# Design review: a 68-residue minibinder on a mixed helix-and-strand surface of a Longispora lipoprotein

The surface covered here combines a helical face, where nonpolar side chains sit among lysines and small polar groups, with neighboring strands and a loop that add an acid, arginines and exposed backbone. It belongs to a secreted protein/lipoprotein from Longispora. All structures and outcomes below were computed, not measured, so experiments might disagree with them.

Target sequence: MSNLVERGLVLVALTLLPAVTACQEHTEAKKPTVTRPPVSTPAASSPSADPLTMAGRQAEDAYRGMWTSYLAASRIPDPNFPDLRRHASGAALTILVKGVQQTKEKGLLERGDFVLQPSVAALQPPSAPTKATVNDCVDTSATSMYKADGSPYQDTPGGKRLLIATLEIVDGTWKVVDFGLRAVGTCA

Starting binder sequence: MSLEEYLAAAGYTLEEYAEMYAEGRARLAFNEETDTYELILRGEDGSETTVTLTPDEAMEVKVYIFRR

In silico complex, binder last:
């Protein structure tokens, strides 16, 4: 077995990471654009409704909802579980559907919950976000696979895995469109 | 083509890939210049191999990683 296949004809044009620090902190013709709907409750009040804060919360909620829907599907298991499409689309949805499909084909189901610690790493564009990046350390150690017929099955232990998710607004709703997951042990 | 067959054509076994992945020496990237997915593998000697993947092959990698 040889690694002498002509190495990567793929161009090595690794994209340089532009520092995407926006410059909006100094424009201010429109302070009142952050006119929050007065949740009518004043000072002790509801969180500001500025677009970045709102978008970040919505992206995080969609991300968490995706895992809730995946686990619900995986414990049946049903790769056609309708809620899989509620919070995921694109590559993310395909990964989840194929994962549940493999669980079902092996005669297994999954039980338990993940422990999540997501953070929103990016929102774009900052004036009216339609895309988000969420980082997480997903702890899968509290889930296990089981034989659906109840016969014995020895599952491999889970653990903490670094995750980067990409979210977009799809038909007016935030959804996870892709995610990259690292191996167990990559969070710490 | 299965992930295992694709890796073999690039000179790697599935076991070698799993080890590289666990050690942070394998990654899947999207190359915007060529509009292609690339599996980037770094050997223990620091050499890098880049394997261009179709979208379907990239999905097989993503599902494999998800199931690990």
């Amino acid at each position: 077995m040889s690694n002498l296949v002509e190495r990567g004809l793929v161009l090595v044009a690794l994209t340089l990471l532009p520092a995407v620090t926006a410059c909006q902190e100094h424009t201010e013709a429109k302070k009142p654009t952050v006119t929050r709907p007065p949740v009518s409750t004043p000072a002790a009040s509801s969180p500001s409704a500025d677009p970045l804060t709102m978008a970040g919360r919505q992206a995080e909620d969609a991300y968490r909802g995706m895992w809730t829907s995946y686990l619900a599907a995986s414990r049946i298991p049903d790769p056609n579980f309708p809620d899989l499409r509620r919070h995921a689309s694109g590559a993310a949805l395909t990964i989840l559907v194929k994962g549940v499909q493999q669980t079902k084909e092996k005669g297994l189901l999954e039980r338990g919950d993940f422990v999540l610690q997501p953070s929103v790493a990016a929102l774009q564009p900052p004036s009216a976000p339609t895309k988000a990046t969420v980082n997480d350390c997903v702890d899968t150690s509290a889930t296990s696979m089981y034989k659906a017929d109840g016969s014995p099955y020895q599952d491999t232990p889970g653990g903490k895995r670094l995750l980067i998710a990409t979210l977009e607004i799809v038909d007016g709703t935030w959804k996870v469109v892709d995610f990259g997951l690292r191996a167990v042990g990559t969070c710490a | 083509m299965s992930l295992e067959e694709y890796l073999a054509a690039a000179g790697y076994t599935l076991e070698e890939y799993a080890e590289m992945y666990a050690e942070g020496r394998a990654r899947l990237a999207f190359n915007e210049e060529t509009d292609t997915y690339e599996l980037i593998l770094r050997g223990e000697d620091g050499s890098e191999t880049t394997v261009t993947l179709t979208p379907d092959e990239a999905m097989e990698v993503k599902v494999y990683i998800f199931r690990r």

The starting binder reached the target mainly through its third helix. Met59, Lys62, Val63 and Phe66 lay along target helical residues that included Trp67, Tyr70, Ile95 and Lys98. Lys62 also formed a salt bridge with target Asp178, while Arg67 reached Gly99, Gln102 and Thr103. From helix 2, binder Tyr21 hydrogen-bonded to target Arg161 and to the backbone of Leu181, Arg182 and Ala183.

## Variant 1: V63L

Val63, in helix 3 of the binder, rested against target Lys98. The V63L mutation kept the side chain nonpolar but made it larger. It was computed to be unfavorable, and the parent sequence stayed as it was. Leu63 touched Gln102 as well as Lys98, but binder Ile65 lost its packing on Leu181 and Phe66 its packing on Gly99. The extra bulk probably disturbed these neighbors.

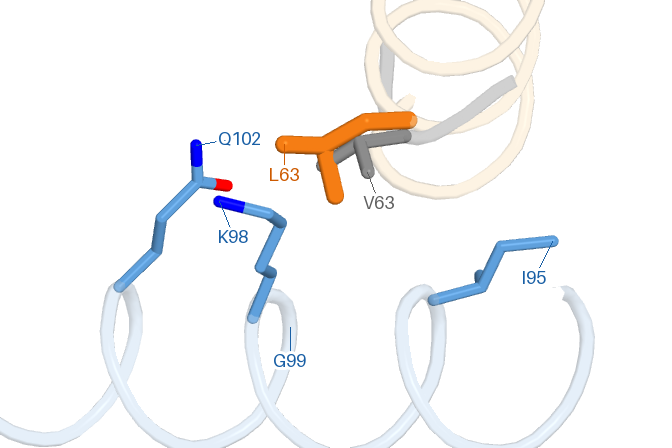
Close-up of V63L beside target Ile95, Lys98, Gly99 and Gln102, with the old side chain in gray, the new one in orange and the target's residues in blue. Here and below, any dashes link polar atoms that lie close in one sampled model; the discussion ignores those that don't recur across predictions.

## Variant 2: Y12L and T52L

Tyr12, in a binder loop, and Thr52, in strand 3, had no steady contact with the target. Y12L and T52L together replaced a large aromatic and a small polar side chain with leucine. Predicted binding was essentially unchanged, and neither mutation was kept. The modelled pose shifted, yet neither leucine gained a steady contact, which fits the flat result.

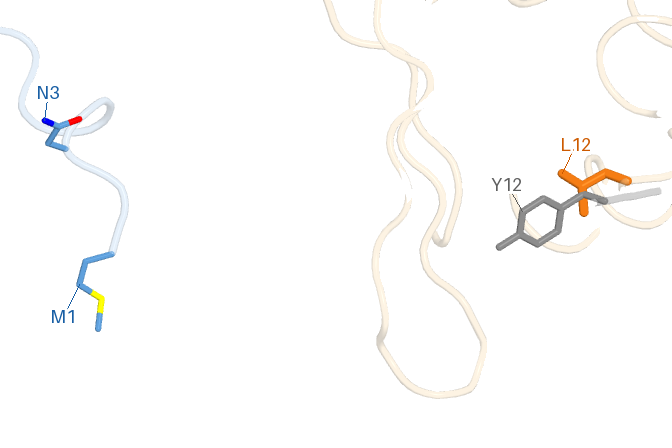
Close-up of Y12L, with target Met1 and Asn3 drawn.

## Variant 3: T50Q

Thr50, also in binder strand 3, made no steady contact with the target. T50Q exchanged it for a longer polar residue. By the score the variant was neither superior nor inferior, so the parent sequence was retained. Gln50 found no steady partner either, and a swap of one polar residue for another away from the interface would be expected to matter little.

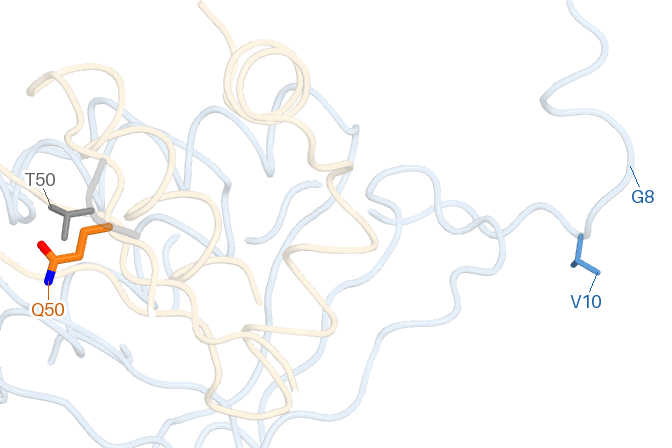
Close-up of T50Q, with target Gly8 and Val10 drawn.

## Variant 4: G24V

Gly24 sat in a binder loop without a steady target contact. G24V gave this position a small, branched nonpolar side chain. The variant was superior by the score and became the new parent sequence. Val24 now grazed target Thr186, and the pose shifted. The added nonpolar surface may have helped, though so light a contact does not fully explain the gain.

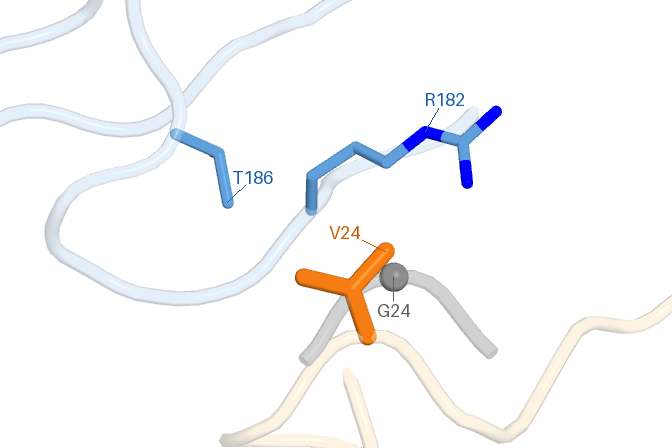
Close-up of G24V near target Arg182 and Thr186.

## Variant 5: Y21D and M59D

This variant changed two contact residues. Tyr21, in helix 2, hydrogen-bonded to target Arg161 and to the backbone of Leu181, Arg182 and Ala183, and packed on the last two. Met59, in helix 3, lay against Ala91, Thr94, Ile95 and Lys98. Y21D and M59D made both positions acidic. Predicted binding was sharply reduced, and both mutations were dropped. The model could no longer place the binder reliably, so the new contacts cannot be read. A likely factor is the loss of Met59's nonpolar surface and Tyr21's aromatic ring, but the pair does not show which mutation did more harm.

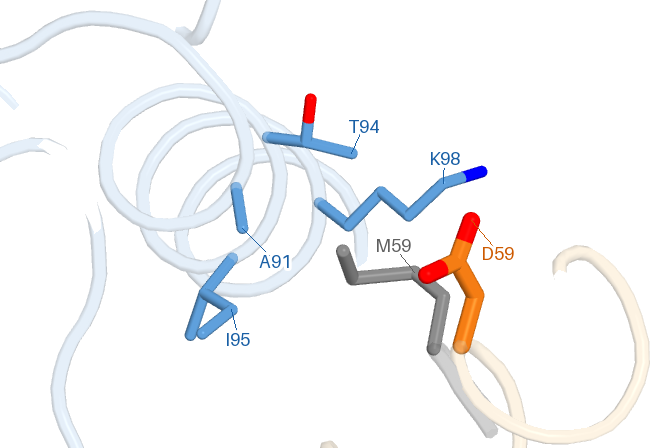
Close-up of M59D, laid onto the earlier design's pose, with target Ala91, Thr94, Ile95 and Lys98.

## Variant 6: K62N and R67Y

Lys62, in helix 3, packed on target Ile95 and paired its positive charge with Asp178. Arg67, near the end of the same helix, packed on Gly99, Gln102 and Thr103 and hydrogen-bonded to Thr103. K62N and R67Y removed both positive charges. Together they were computed to be strongly unfavorable, and the parent sequence stood. Again no trustworthy placement emerged. Asparagine is neutral and cannot replace the salt bridge to Asp178, which probably contributed, but the share due to R67Y is unknown.

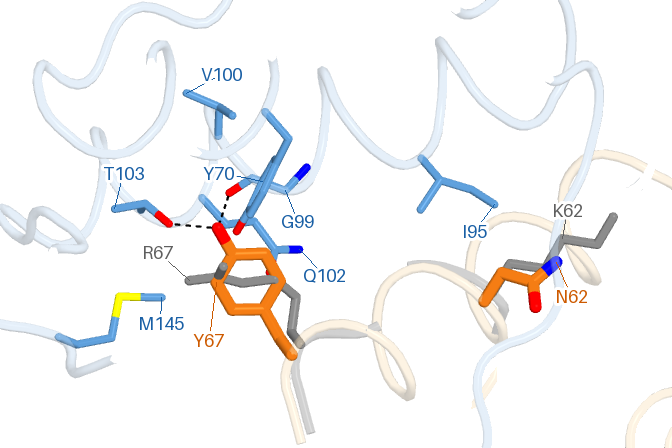
Close-up of K62N and R67Y, with target Tyr70, Ile95, Gly99, Val100, Gln102, Thr103 and Met145.

## Variant 7: F66L and R67L

Phe66, in helix 3, packed on target Trp67, Tyr70, Ile95, Leu96, Gly99 and Phe179. Its neighbor Arg67 touched Gly99, Gln102 and Thr103, with a hydrogen bond to Thr103. F66L and R67L turned both into leucine. Predicted binding barely moved, and the parent sequence was kept. Leu66 held on to Trp67, Tyr70, Ile95 and Leu96 but lost Gly99 and Phe179. Leu67 still packed on Gly99 and Gln102, without the hydrogen bond. One mutation may have offset the other, or neither may have mattered much.

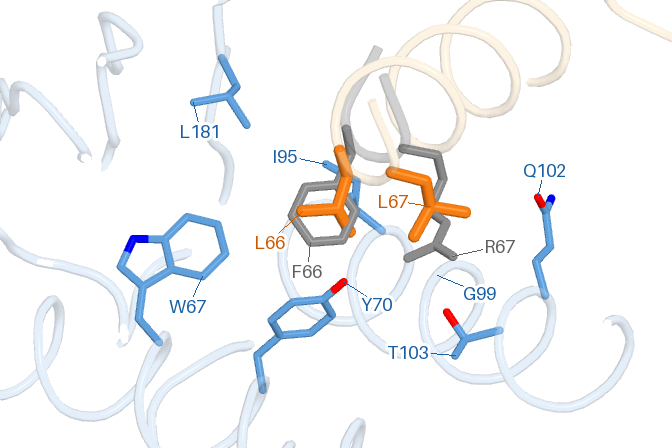
Close-up of F66L and R67L, with target Trp67, Tyr70, Ile95, Gly99, Gln102, Thr103 and Leu181.

## Variant 8: I65E

Ile65, in helix 3, packed on target Leu181, and its backbone hydrogen-bonded to Arg161. I65E put a negative charge in place of a nonpolar side chain. Predicted binding was improved, and Glu65 entered the parent sequence. The backbone hydrogen bond survived, the packing on Leu181 went, and the pose shifted. The acidic group may suit this site because Arg161 is positively charged, although no salt bridge between them was modelled.

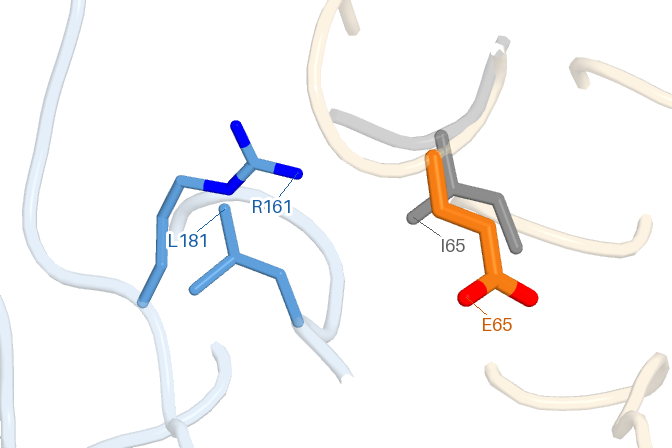
Close-up of I65E beside target Arg161 and Leu181.

## Variant 9: Y6R and F66L

Tyr6, in helix 1, had no steady target contact. Phe66 packed on target Trp67, Tyr70, Ile95, Leu96, Gly99, Phe179 and Leu181. Y6R added a positive charge, and F66L recurred without a change at Arg67. The pair was computed to be favorable, and both mutations were carried forward. Arg6 still touched nothing steadily, while Leu66 kept only Trp67, Tyr70, Ile95 and Leu96. As the pose shifted, Val24 came to pack on Thr186, and Arg67 packed on Lys106 but lost a hydrogen bond to Gln102. These contacts do not explain the gain, nor can it be assigned to either mutation.

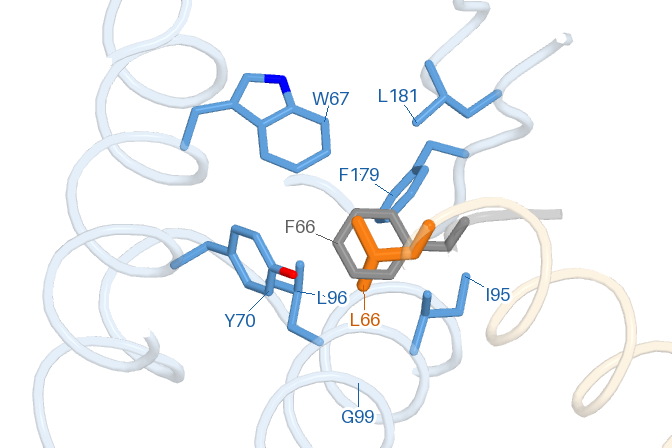
Close-up of F66L, with target Trp67, Tyr70, Ile95, Leu96, Gly99, Phe179 and Leu181.

## Variant 10: R27K and E65L

Arg27, in binder strand 1, lightly brushed target Arg182, and Glu65 contributed its backbone hydrogen bond to Arg161. R27K preserved the positive charge, whereas E65L made position 65 nonpolar again. The result was greatly inferior by the score, and the parent sequence remained. Lys27 and Leu65 kept the contacts of the residues they replaced, and Val63 gained packing on Ile95. Tyr21, however, lost its hydrogen bonds to Arg161 and to the backbone of Leu181 and Ala183. Those losses offer a plausible reason, though the two mutations were not separated.

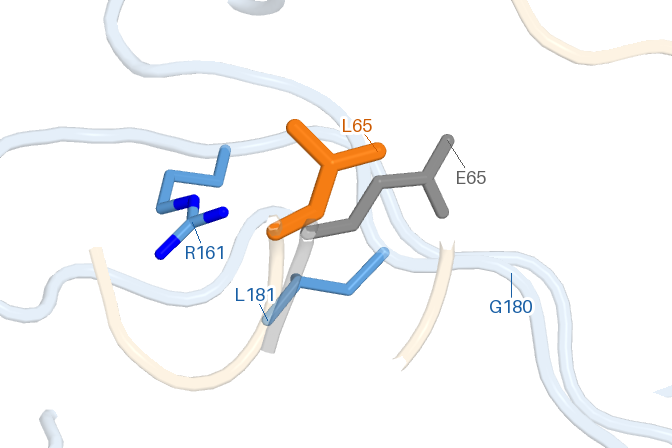
Close-up of E65L, with target Arg161, Gly180 and Leu181.

## Variant 11: R68Y

Arg68, in the loop at the binder's end, only skimmed target Arg161. R68Y replaced its charge with an aromatic ring. Predicted binding was unchanged for practical purposes, and Arg68 was retained. Tyr68 made slight contact with Lys106 as well as Arg161, probably too little to matter.

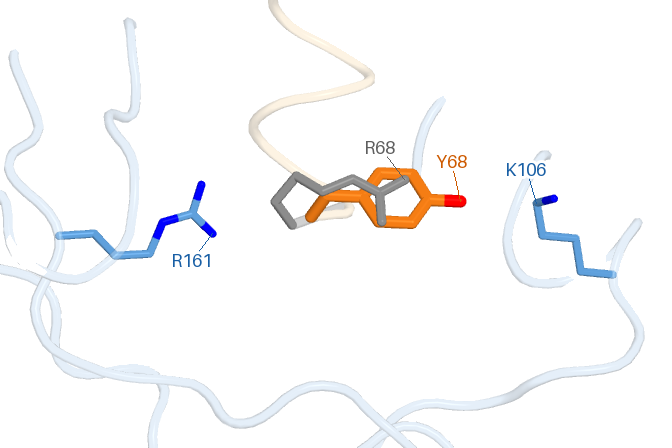
Close-up of R68Y near target Lys106 and Arg161.

## Variant 12: M59L and R67F

Met59 packed on target Ala91, Thr94, Ile95 and Lys98. Arg67 hydrogen-bonded to Thr103 and to the backbone of Gly99, and packed on Gly99, Gln102 and Lys106, despite the like charge of that lysine. M59L and R67F made one nonpolar exchange and one from charged to aromatic. Predicted binding was again reduced by a wide margin, and neither mutation was kept. Leu59 lost Lys98; Phe67 held Gly99 and Gln102 and added Met145, but gave up both hydrogen bonds. Nearby, Val63 gained Ile95, Glu65 gained a hydrogen bond to the backbone of Leu181, and Leu66 lost Leu96. The missing polar contacts of Arg67 may have contributed, but the pair leaves this open.

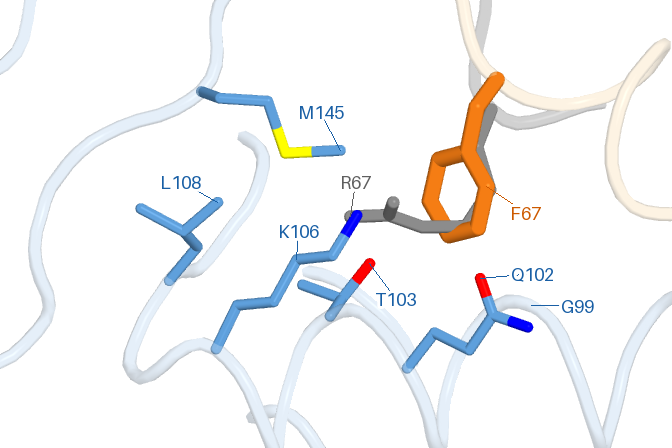
Close-up of R67F, with target Gly99, Gln102, Thr103, Lys106, Leu108 and Met145.

## Variant 13: A29Y

Ala29, in binder strand 1, had no steady contact with the target. A29Y introduced a much larger aromatic side chain. The variant scored level with the parent sequence, which was left alone. Tyr29 made no steady contact either, consistent with a position outside the interface.

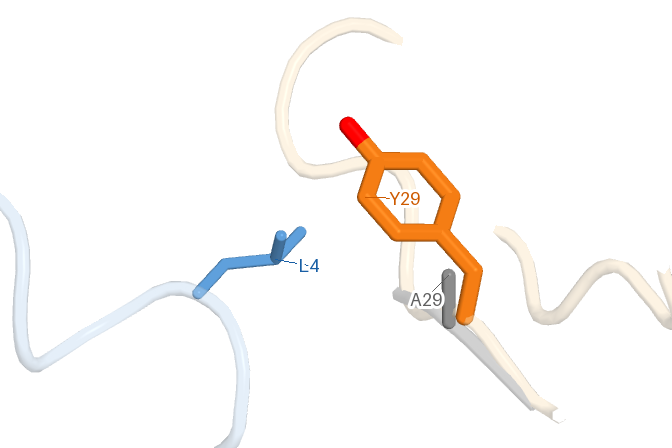
Close-up of A29Y, with target Leu4 drawn.

## Variant 14: L66I

Leu66 packed on target Trp67, Tyr70, Ile95 and Leu96. L66I swapped it for a nonpolar residue of the same size but different branching. Predicted binding was much the same, and Leu66 stayed. Ile66 touched the same four residues, so the similar chemistry probably accounts for the similar result.

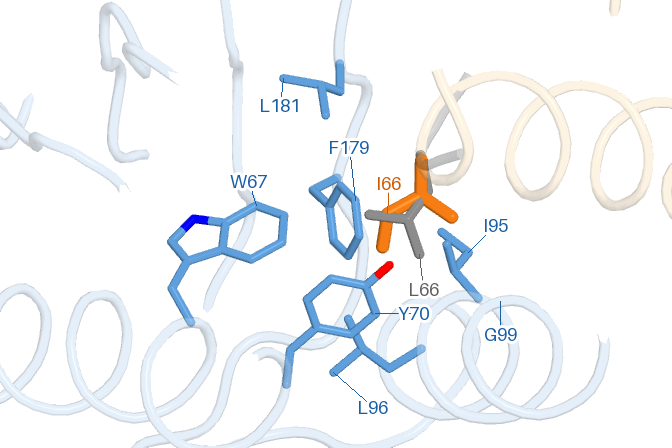
Close-up of L66I, with target Trp67, Tyr70, Ile95, Leu96, Gly99, Phe179 and Leu181.

## Variant 15: R68W

Arg68 still made only glancing contact with target Arg161. R68W placed a large aromatic side chain there. The variant was computed to be neither favorable nor unfavorable, and the parent sequence was not altered. Trp68 packed on Arg161, Ala183 and Val184; Glu65 gained a hydrogen bond to the backbone of Leu181, and Leu66 gained packing on Phe179. Tyr21 lost its hydrogen bond to the backbone of Ala183, which may have offset some of these gains.

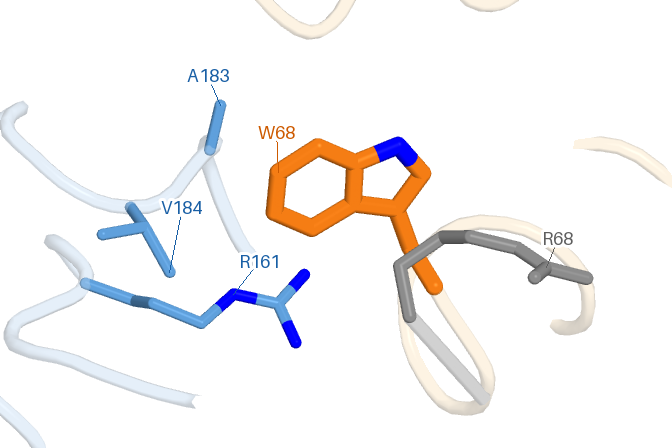
Close-up of R68W, with target Arg161, Ala183 and Val184.

## The best design and what this target wants

The best design carried Y6R, G24V, I65E and F66L, and its predicted binding was far better than that of the starting binder.

Final binder sequence: MSLEERLAAAGYTLEEYAEMYAEVRARLAFNEETDTYELILRGEDGSETTVTLTPDEAMEVKVYELRR

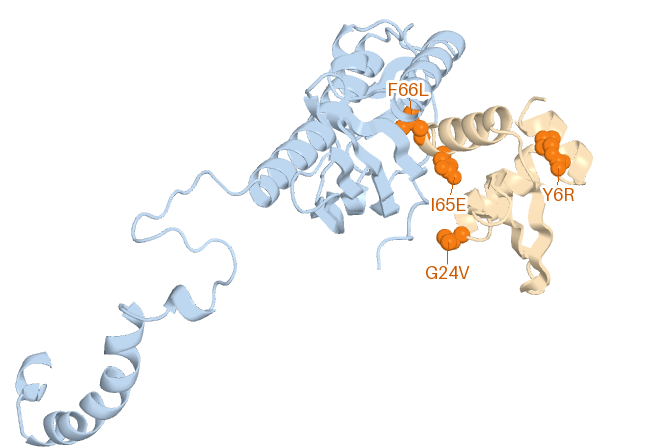
The whole final complex, with the target in pale blue, the binder in pale orange and the side chains that differ from the start as orange spheres.

The predictions favor a third helix that presents nonpolar side chains to the target's helical face and charged ones at its edges. Position 59 packed through methionine on Ala91, Thr94, Ile95 and Lys98; aspartate and leucine there both appeared in strongly unfavorable pairs, so methionine is the safer choice, though its own share is unproven. Position 63 favored compact valine over leucine, the clearest warning against added bulk. Position 66 called for a nonpolar side chain against Trp67, Tyr70, Ile95 and Leu96, and leucine and isoleucine served equally well.

Among the polar positions, Lys62 matched Asp178 in charge, and Tyr21 joined Arg161 to nearby backbone. Both are worth keeping, although they were changed only in pairs. Glutamate was favored over isoleucine at position 65, near Arg161, and the return to a nonpolar residue there came with a large predicted loss, alongside R27K. Arginine at 67 is the cautious choice: tyrosine and phenylalanine appeared in poor pairs, while leucine was tolerated together with F66L. Valine at 24 added a modest nonpolar contact near Thr186.

Position 68 accepted arginine, tyrosine or tryptophan with little predicted effect, and the changes tried at 12, 29, 50 and 52, away from steady contact, brought no gain. What to avoid, on these predictions, is acidic residues in place of Tyr21 and Met59, loss of the positive charge at 62, and extra bulk at 63.